# Redesigning a minibinder against tetracenomycin F2 cyclase

Our target was tetracenomycin F2 cyclase.

Target sequence: MDRSLIVAKVVPTAEDRVAEIFAESDATELPGLVGVRHRSLYRLHDLYVHLLETEAPAQGAVEEARGHPEFVRVSERLRPYISPYLPTWRSPRDAMAHCFYRYDAPGRQSHRYDALGRQS

Starting minibinder: NQLLASLSPEQQQMMMRYALNPEFIAAANAYMRKRRAEAGEEYSEEDVSEEEFLNGSVELFREMMRAQ

Co-folded model of the target and the binder:
């Protein structure tokens, strides 16, 4: 299970609109095609954090996802509301938070990806 | 980055907006896993360089534009 925190700016009054965009996309087969298992969205003022947990998709599923109408539509619908956090943003990786510490309580299922949240 | 430079400035801006799309990030990771498996390599996010992720993102973007 891969975990990603995507950090950006959001128009603060757009929470309901952004949630609606993802709720509509999540009602399609698209999240399953790209392996999404969890999504949650957080805002603090204009700071936006998207927690995404994914697993490896089935063989051929990513190819199907590339042609899915929501794949492009989500990006287009988010455009008025979501923008890069860093003024020096130069690559997709610049929106992804670096995990520099993790604790899992004893007795919690220890996935095959303990220290960095990746499957082993 | 030669792959990024092969896109027009408008295409570069559009691709970068997809980078804020969580589904694009998930698909890019899956794409790189597939590419590494085809080359006989094991994928690990710890080993993904900025250049490698960017190259995979550009390739995914191009495939998406063809599918549309």
């Amino acid at each position: 299970m891969d975990r990603s925190l995507i950090v950006a700016k959001v128009v603060p009054t757009a929470e309901d609109r952004v949630a609606e965009i993802f709720a509509e996309s999540d009602a399609t087969e698209l999240p399953g095609l790209v392996g999404v298992r969890h999504r949650s969205l957080y805002r603090l003022h204009d700071l936006y954090v998207h927690l995404l947990e994914t697993e490896a998709p089935a063989q051929g599923a990513v190819e199907e996802a590339r042609g899915h109408p929501e794949f492009v539509r989500v990006s287009e619908r988010l455009r008025p509301y979501i923008s890069p956090y860093l003024p020096t943003w130069r690559s997709p990786r610049d929106a992804m938070a670096h995990c520099f510490y993790r604790y899992d309580a004893p007795g919690r299922q220890s996935h095959r990806y303990d220290a960095l949240g990746r499957q082993s | 980055n030669q792959l990024l430079a092969s896109l027009s400035p408008e295409q570069q801006q559009m691709m970068m907006r997809y980078a804020l799309n969580p589904e694009f990030i998930a698909a890019a990771n899956a794409y790189m896993r597939k590419r590494r498996a085809e080359a006989g390599e094991e994928y690990s996010e710890e080993d993904v360089s900025e250049e490698e992720f960017l190259n995979g993102s550009v390739e995914l973007f191009r495939e998406m534009m063809r599918a549309q």

Every structure and binding effect described here was computed, and none was measured.

## 1. E46D

We began with E46D, which left predicted affinity about the same. In a binder loop, E46 had no steady partner, while the shorter aspartate formed a salt bridge with target R102. Binder Y43 also gained a hydrogen bond to target D2. Such polar contacts compete with water, which may be why they added so little. The starting design remained the parent sequence.

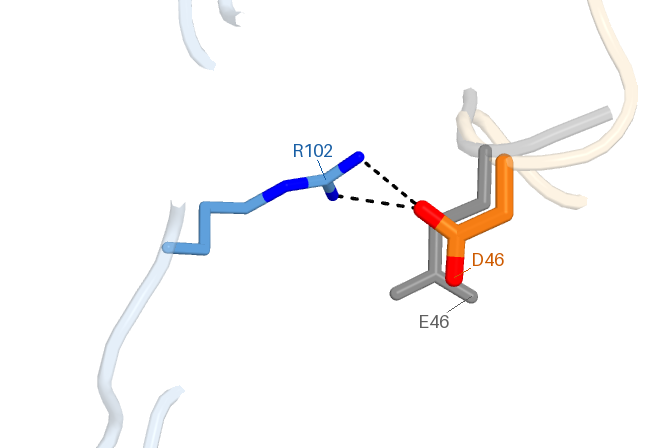
E46D near target R102, with the old binder laid onto the new pose, the old side chain gray, the new one orange and the target blue. Here and below, any dashes link polar atoms that lie close in one sampled model; the description keeps to bonds found in a majority of the models.

## 2. R17M

The R17M mutant, in the binder's second helix, scored level with the parent sequence. The arginine had rested against target R79 despite their shared positive charge. Methionine kept that contact without the charge, so repulsion had apparently cost little. The replacement was not kept.

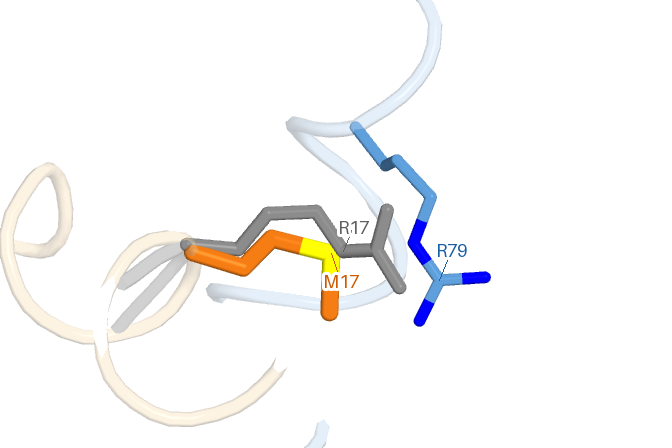
R17M beside target R79.

## 3. S57T

With S57T, in the fourth helix, computed binding hardly moved. Serine had only grazed target P92, and threonine, with its extra methyl group, settled against the ring. The closer fit brought no clear benefit, and serine stayed.

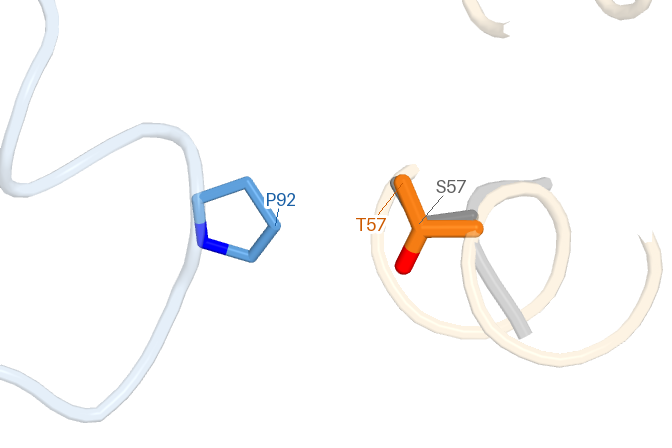
S57T beside target P92.

## 4. E46K

E46K reversed a charge in the binder's loop and performed like the parent sequence in silico. Neither glutamate nor lysine held a steady contact with the target. Taken with E46D, this suggested a position indifferent to length and charge, and it was left as it was.

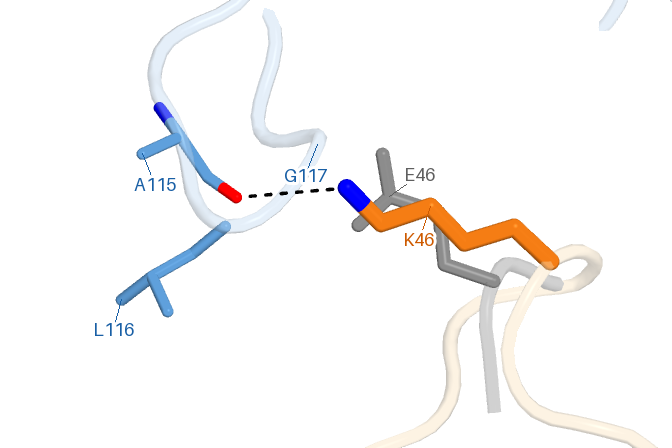
E46K with target A115, L116 and G117.

## 5. L60Y

Next came L60Y, in the fourth helix, and computed binding went up sharply. Leucine had lain against target R66, whereas tyrosine merely brushed it, so the local contact did not explain the gain.

Farther off, binder R17 gained a salt bridge to target E76, and binder N21 and E23 met target F71 and V36, respectively, while some other contacts were lost. The larger ring may have shifted how the whole binder sat. This mutant became the parent sequence.

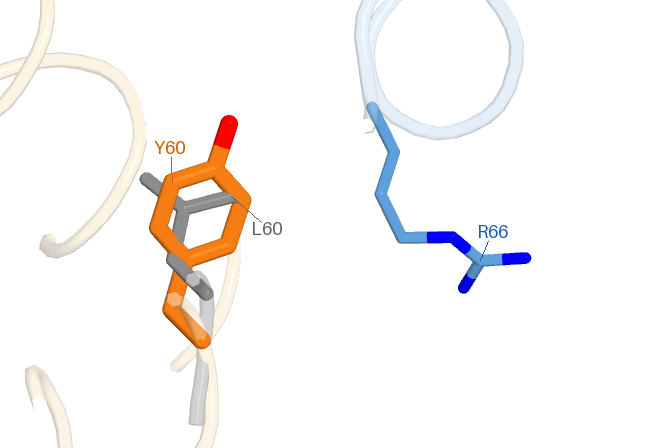
L60Y beside target R66.

## 6. F53Q

Predicted affinity was essentially unchanged by F53Q, also in the fourth helix. Phenylalanine had covered target P92 and R93, while the polar glutamine found no lasting partner. New contacts, such as binder Y18 against target V72, may have offset the loss, or the ring may have contributed little. The parent sequence kept F53.

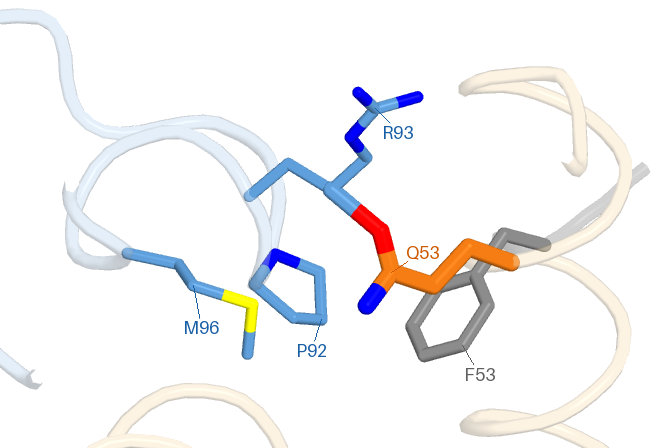
F53Q with target P92, R93 and M96.

## 7. P22I

P22I, at the start of the third helix, scored far below the parent sequence. Proline had nestled against I6, H50 and L52 on the target's strands. The mutant could not be placed reliably, leaving no new contacts to inspect. Proline is compact and suits the first turn of a helix, so isoleucine plausibly disturbed the fit or the backbone. It was dropped.

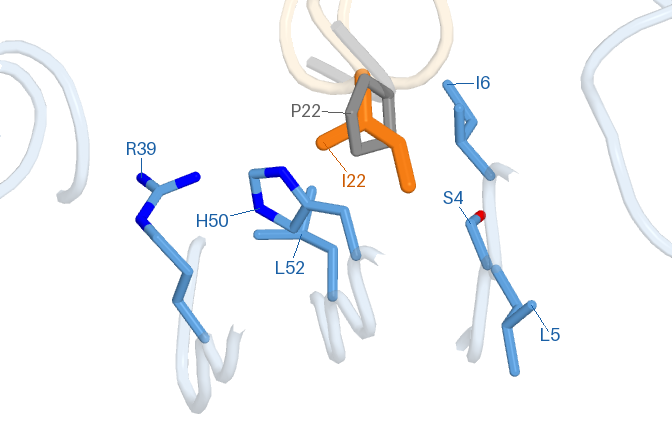
P22I among target S4, L5, I6, R39, H50 and L52.

## 8. A27Q

Farther along the third helix, A27Q outperformed the parent sequence in silico. Alanine had made no steady contact in that design, and the longer glutamine reached target V34. Binder Y60 also settled onto target R66. The benefit may have come from reach, since glutamine can lay its methylene groups on a nonpolar surface and leave its amide in water. A27Q was carried forward with L60Y.

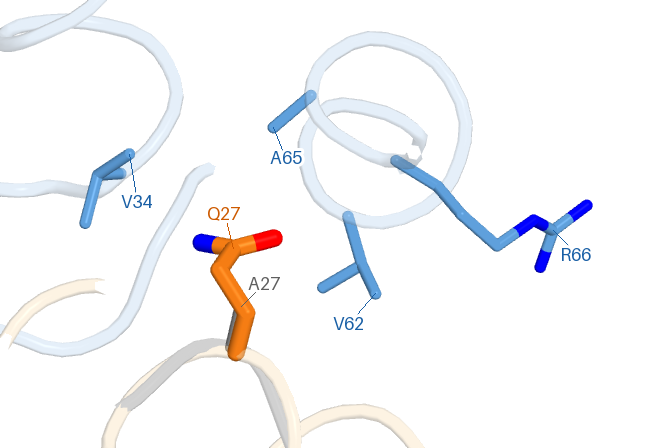
A27Q with target V34, V62, A65 and R66.

## 9. R17M

R17M returned on the updated parent sequence, and predicted affinity was lower. Arginine had leaned on target R79, but methionine now left it and only skimmed target I82, P84 and W89. Binder S57 also lost its contact with target P92.

Recall that this replacement had been neutral when methionine stayed against target R79. Keeping that contact may have mattered more than the charge, with the intervening replacements altering where methionine could lie. Arginine was retained.

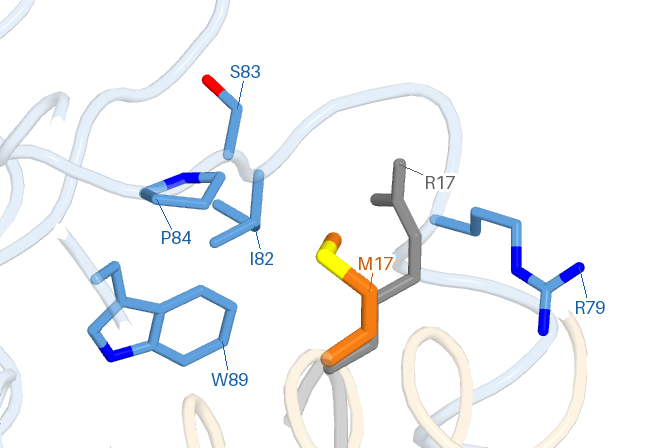
R17M with target R79, I82, S83, P84 and W89.

## 10. S49A

Computed binding went down steeply with S49A, in the loop just before the fourth helix. Serine had made only glancing contact with target R93, and the mutant had no dependable placement, so contacts did not account for the loss. A serine in such a spot often caps the following helix through its hydroxyl, and alanine may have removed that support. The replacement was discarded.

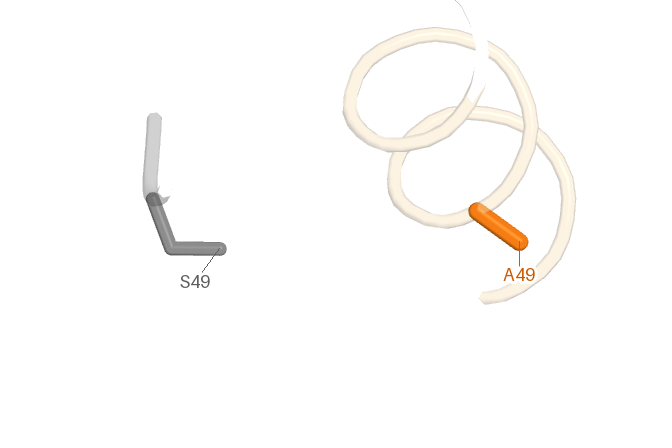
S49A laid onto the earlier design's pose, with no target residue close enough to be drawn.

## 11. P22V

The P22V mutant underperformed the parent sequence in silico by a wide margin. Valine touched the same target residues as proline: I6, H50 and L52. The losses lay elsewhere, as binder E23 left target V36, binder L54 left target P92, and binder E50 lost its hydrogen bond to target S91. Together with P22I, this suggested that proline set a backbone geometry on which other contacts depended. Proline stayed.

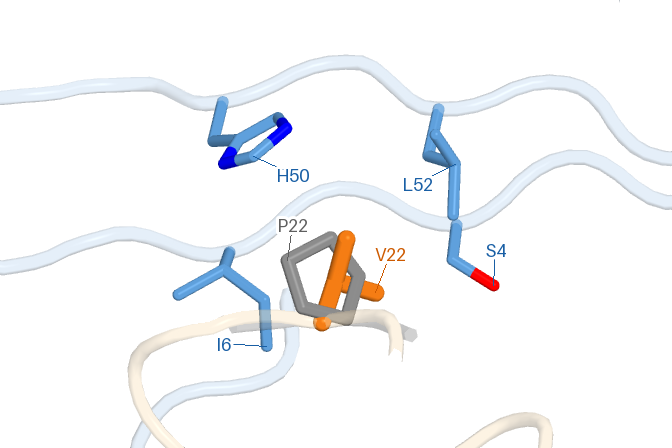
P22V with target S4, I6, H50 and L52.

## 12. A19T+I25R

For A19T+I25R, in the second and third helices, predicted affinity was much lower. Binder A19 had sat against target P92, and binder I25 against target R93 and M96. No trustworthy arrangement emerged for the mutant. Threonine may have crowded a small space, or arginine may have brought unwelcome positive charge beside target R93. Neither replacement was tested alone, and neither was kept.

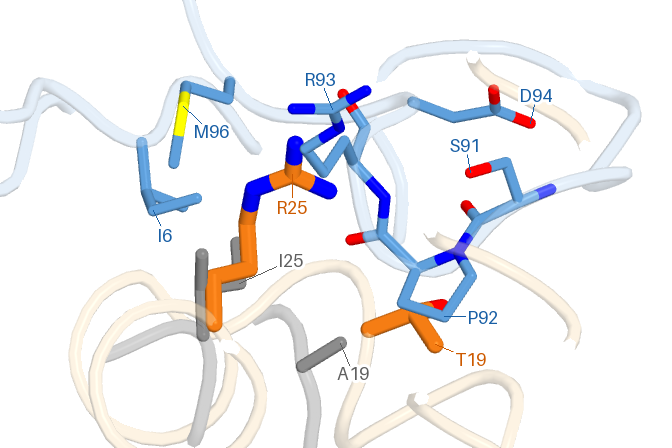
A19T+I25R laid onto the earlier design's pose, with target I6, S91, P92, R93, D94 and M96.

## 13. E23Q+S57V

E23Q+S57V, in the third and fourth helices, scored above the parent sequence. Binder E23 had formed a salt bridge with target R39, but it also lay near the target's negative D26 and against its nonpolar V34, V36 and F71. Glutamine gave up that packing and held target R39 through a hydrogen bond. Binder V57, meanwhile, touched target P92 more lightly than serine had.

Removing an awkwardly placed charge was a plausible source of the gain, although no mutant separated the two replacements. Both entered the parent sequence.

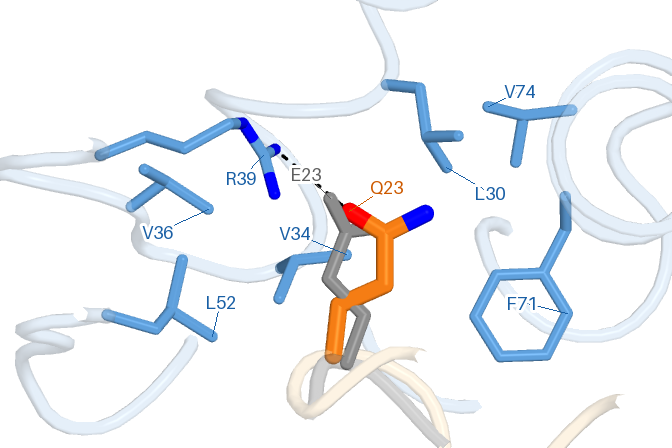
E23Q among target L30, V34, V36, R39, L52, F71 and V74.

## 14. L20M+Q27L

With L20M+Q27L, in the second and third helices, computed binding went far down. Binder M20 kept leucine's contacts with target I82, S83 and W89 and added P84. Binder L27 stayed on target V34 but exchanged target F71 for A65.

Those changes looked harmless, yet binder Y18 moved from target V72 and E76 onto F71, losing its hydrogen bond to E76. That shift may have been the cost, though it could not be assigned to either replacement. The pair was set aside.

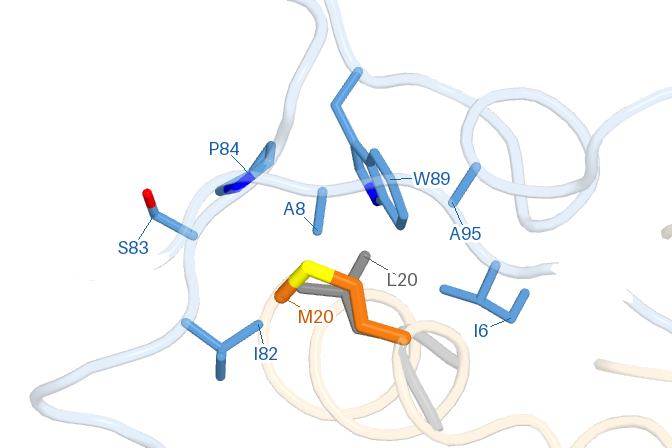
L20M with target I6, A8, I82, S83, P84, W89 and A95.

## 15. Y60L

Y60L restored the original leucine and scored far below the parent sequence. By this stage the tyrosine lay against both R66 and F71 of the target, and leucine reached only R66. Nearby, binder M64 lost target V72, binder A67 lost target R66, and binder Q68 lost a hydrogen bond to the backbone of target G67. The broad ring appeared to help seat this end of the binder, and it was retained.

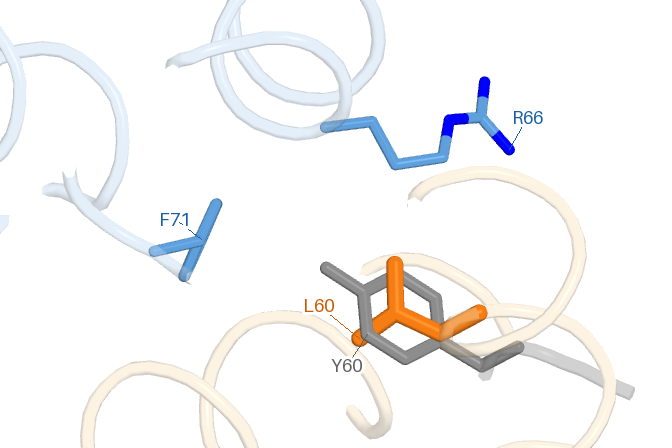
Y60L beside target R66 and F71.

## 16. M64Y

One helical turn along, M64Y greatly underperformed the parent sequence in silico. Both side chains contacted target R66, F71 and V72. However, binder Y18, L20 and E63 lost their packing against target E76, I82 and R66, respectively. Perhaps flexible methionine fitted a space where a rigid ring forced the binder to shift. Methionine stayed.

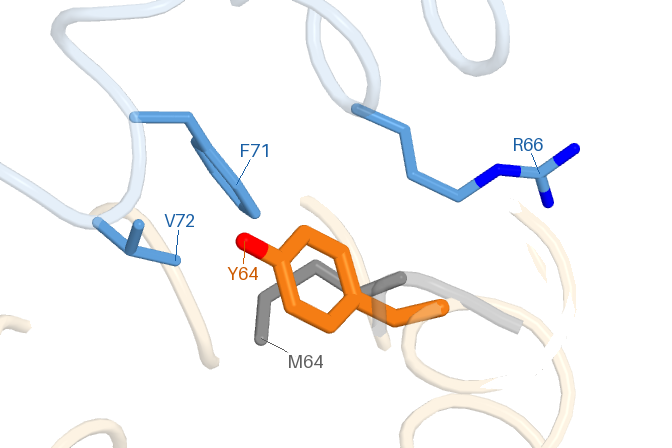
M64Y with target R66, F71 and V72.

## 17. Q23H

Predicted affinity was far lower with Q23H. Histidine lay against target L30, V34 and F71 but lacked glutamine's hydrogen bond to target R39. As with L20M+Q27L, binder Y18 left target V72 and E76 for F71. The added packing apparently could not repay the lost hydrogen bonds, and the parent sequence stood.

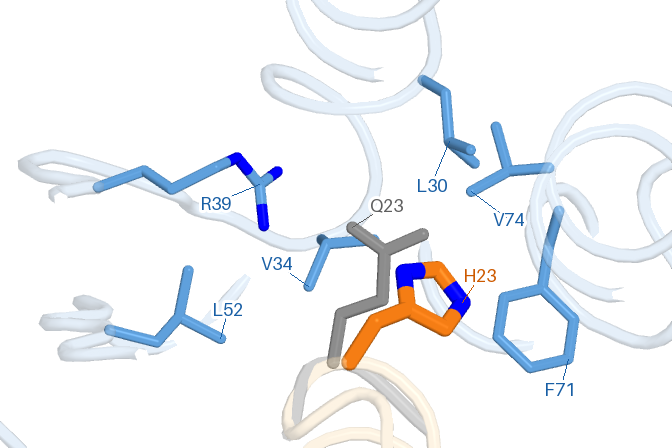
Q23H among target L30, V34, R39, L52, F71 and V74.

## The resulting design

The best design carried E23Q+A27Q+S57V+Y60 in place of the starting residues, the tyrosine coming from L60Y. Its predicted affinity was far higher than that of the start, and its interface was modelled with confidence.

Final sequence: NQLLASLSPEQQQMMMRYALNPQFIAQANAYMRKRRAEAGEEYSEEDVSEEEFLNGVVEYFREMMRAQ

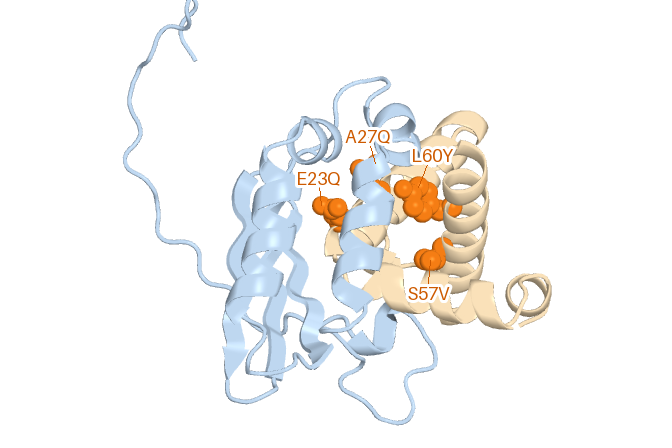
The whole final complex, with the target pale blue, the binder pale orange and side chains that differ from the start as orange spheres.

So what did this target want from a binder? The predictions favored proline at binder position 22, against target I6, H50 and L52. On the target's R66 and F71, they favored an aromatic tyrosine at binder position 60 beside a flexible methionine at 64. Glutamine suited binder position 23, offering target R39 a hydrogen bond without a negative charge, and position 27, where it reached target V34.

Other contacts looked supportive, though they were never tested singly. Binder Y18 hydrogen-bonded to target E76, and binder E50 paired with target R93. The binder's nonpolar M16, A19, L20 and I25 together covered target I82, W89, P92 and M96.

The predictions argued against branched residues at binder position 22, histidine at 23, alanine at 49, leucine at 60, tyrosine at 64 and, in the later background, methionine at 17. They also disfavored the pairs A19T+I25R and L20M+Q27L, while binder positions 46, 53 and 57 tolerated what was tried. Above all, they favored side chains that preserved the fit of the whole interface, since extra contact at one position often failed to raise computed binding.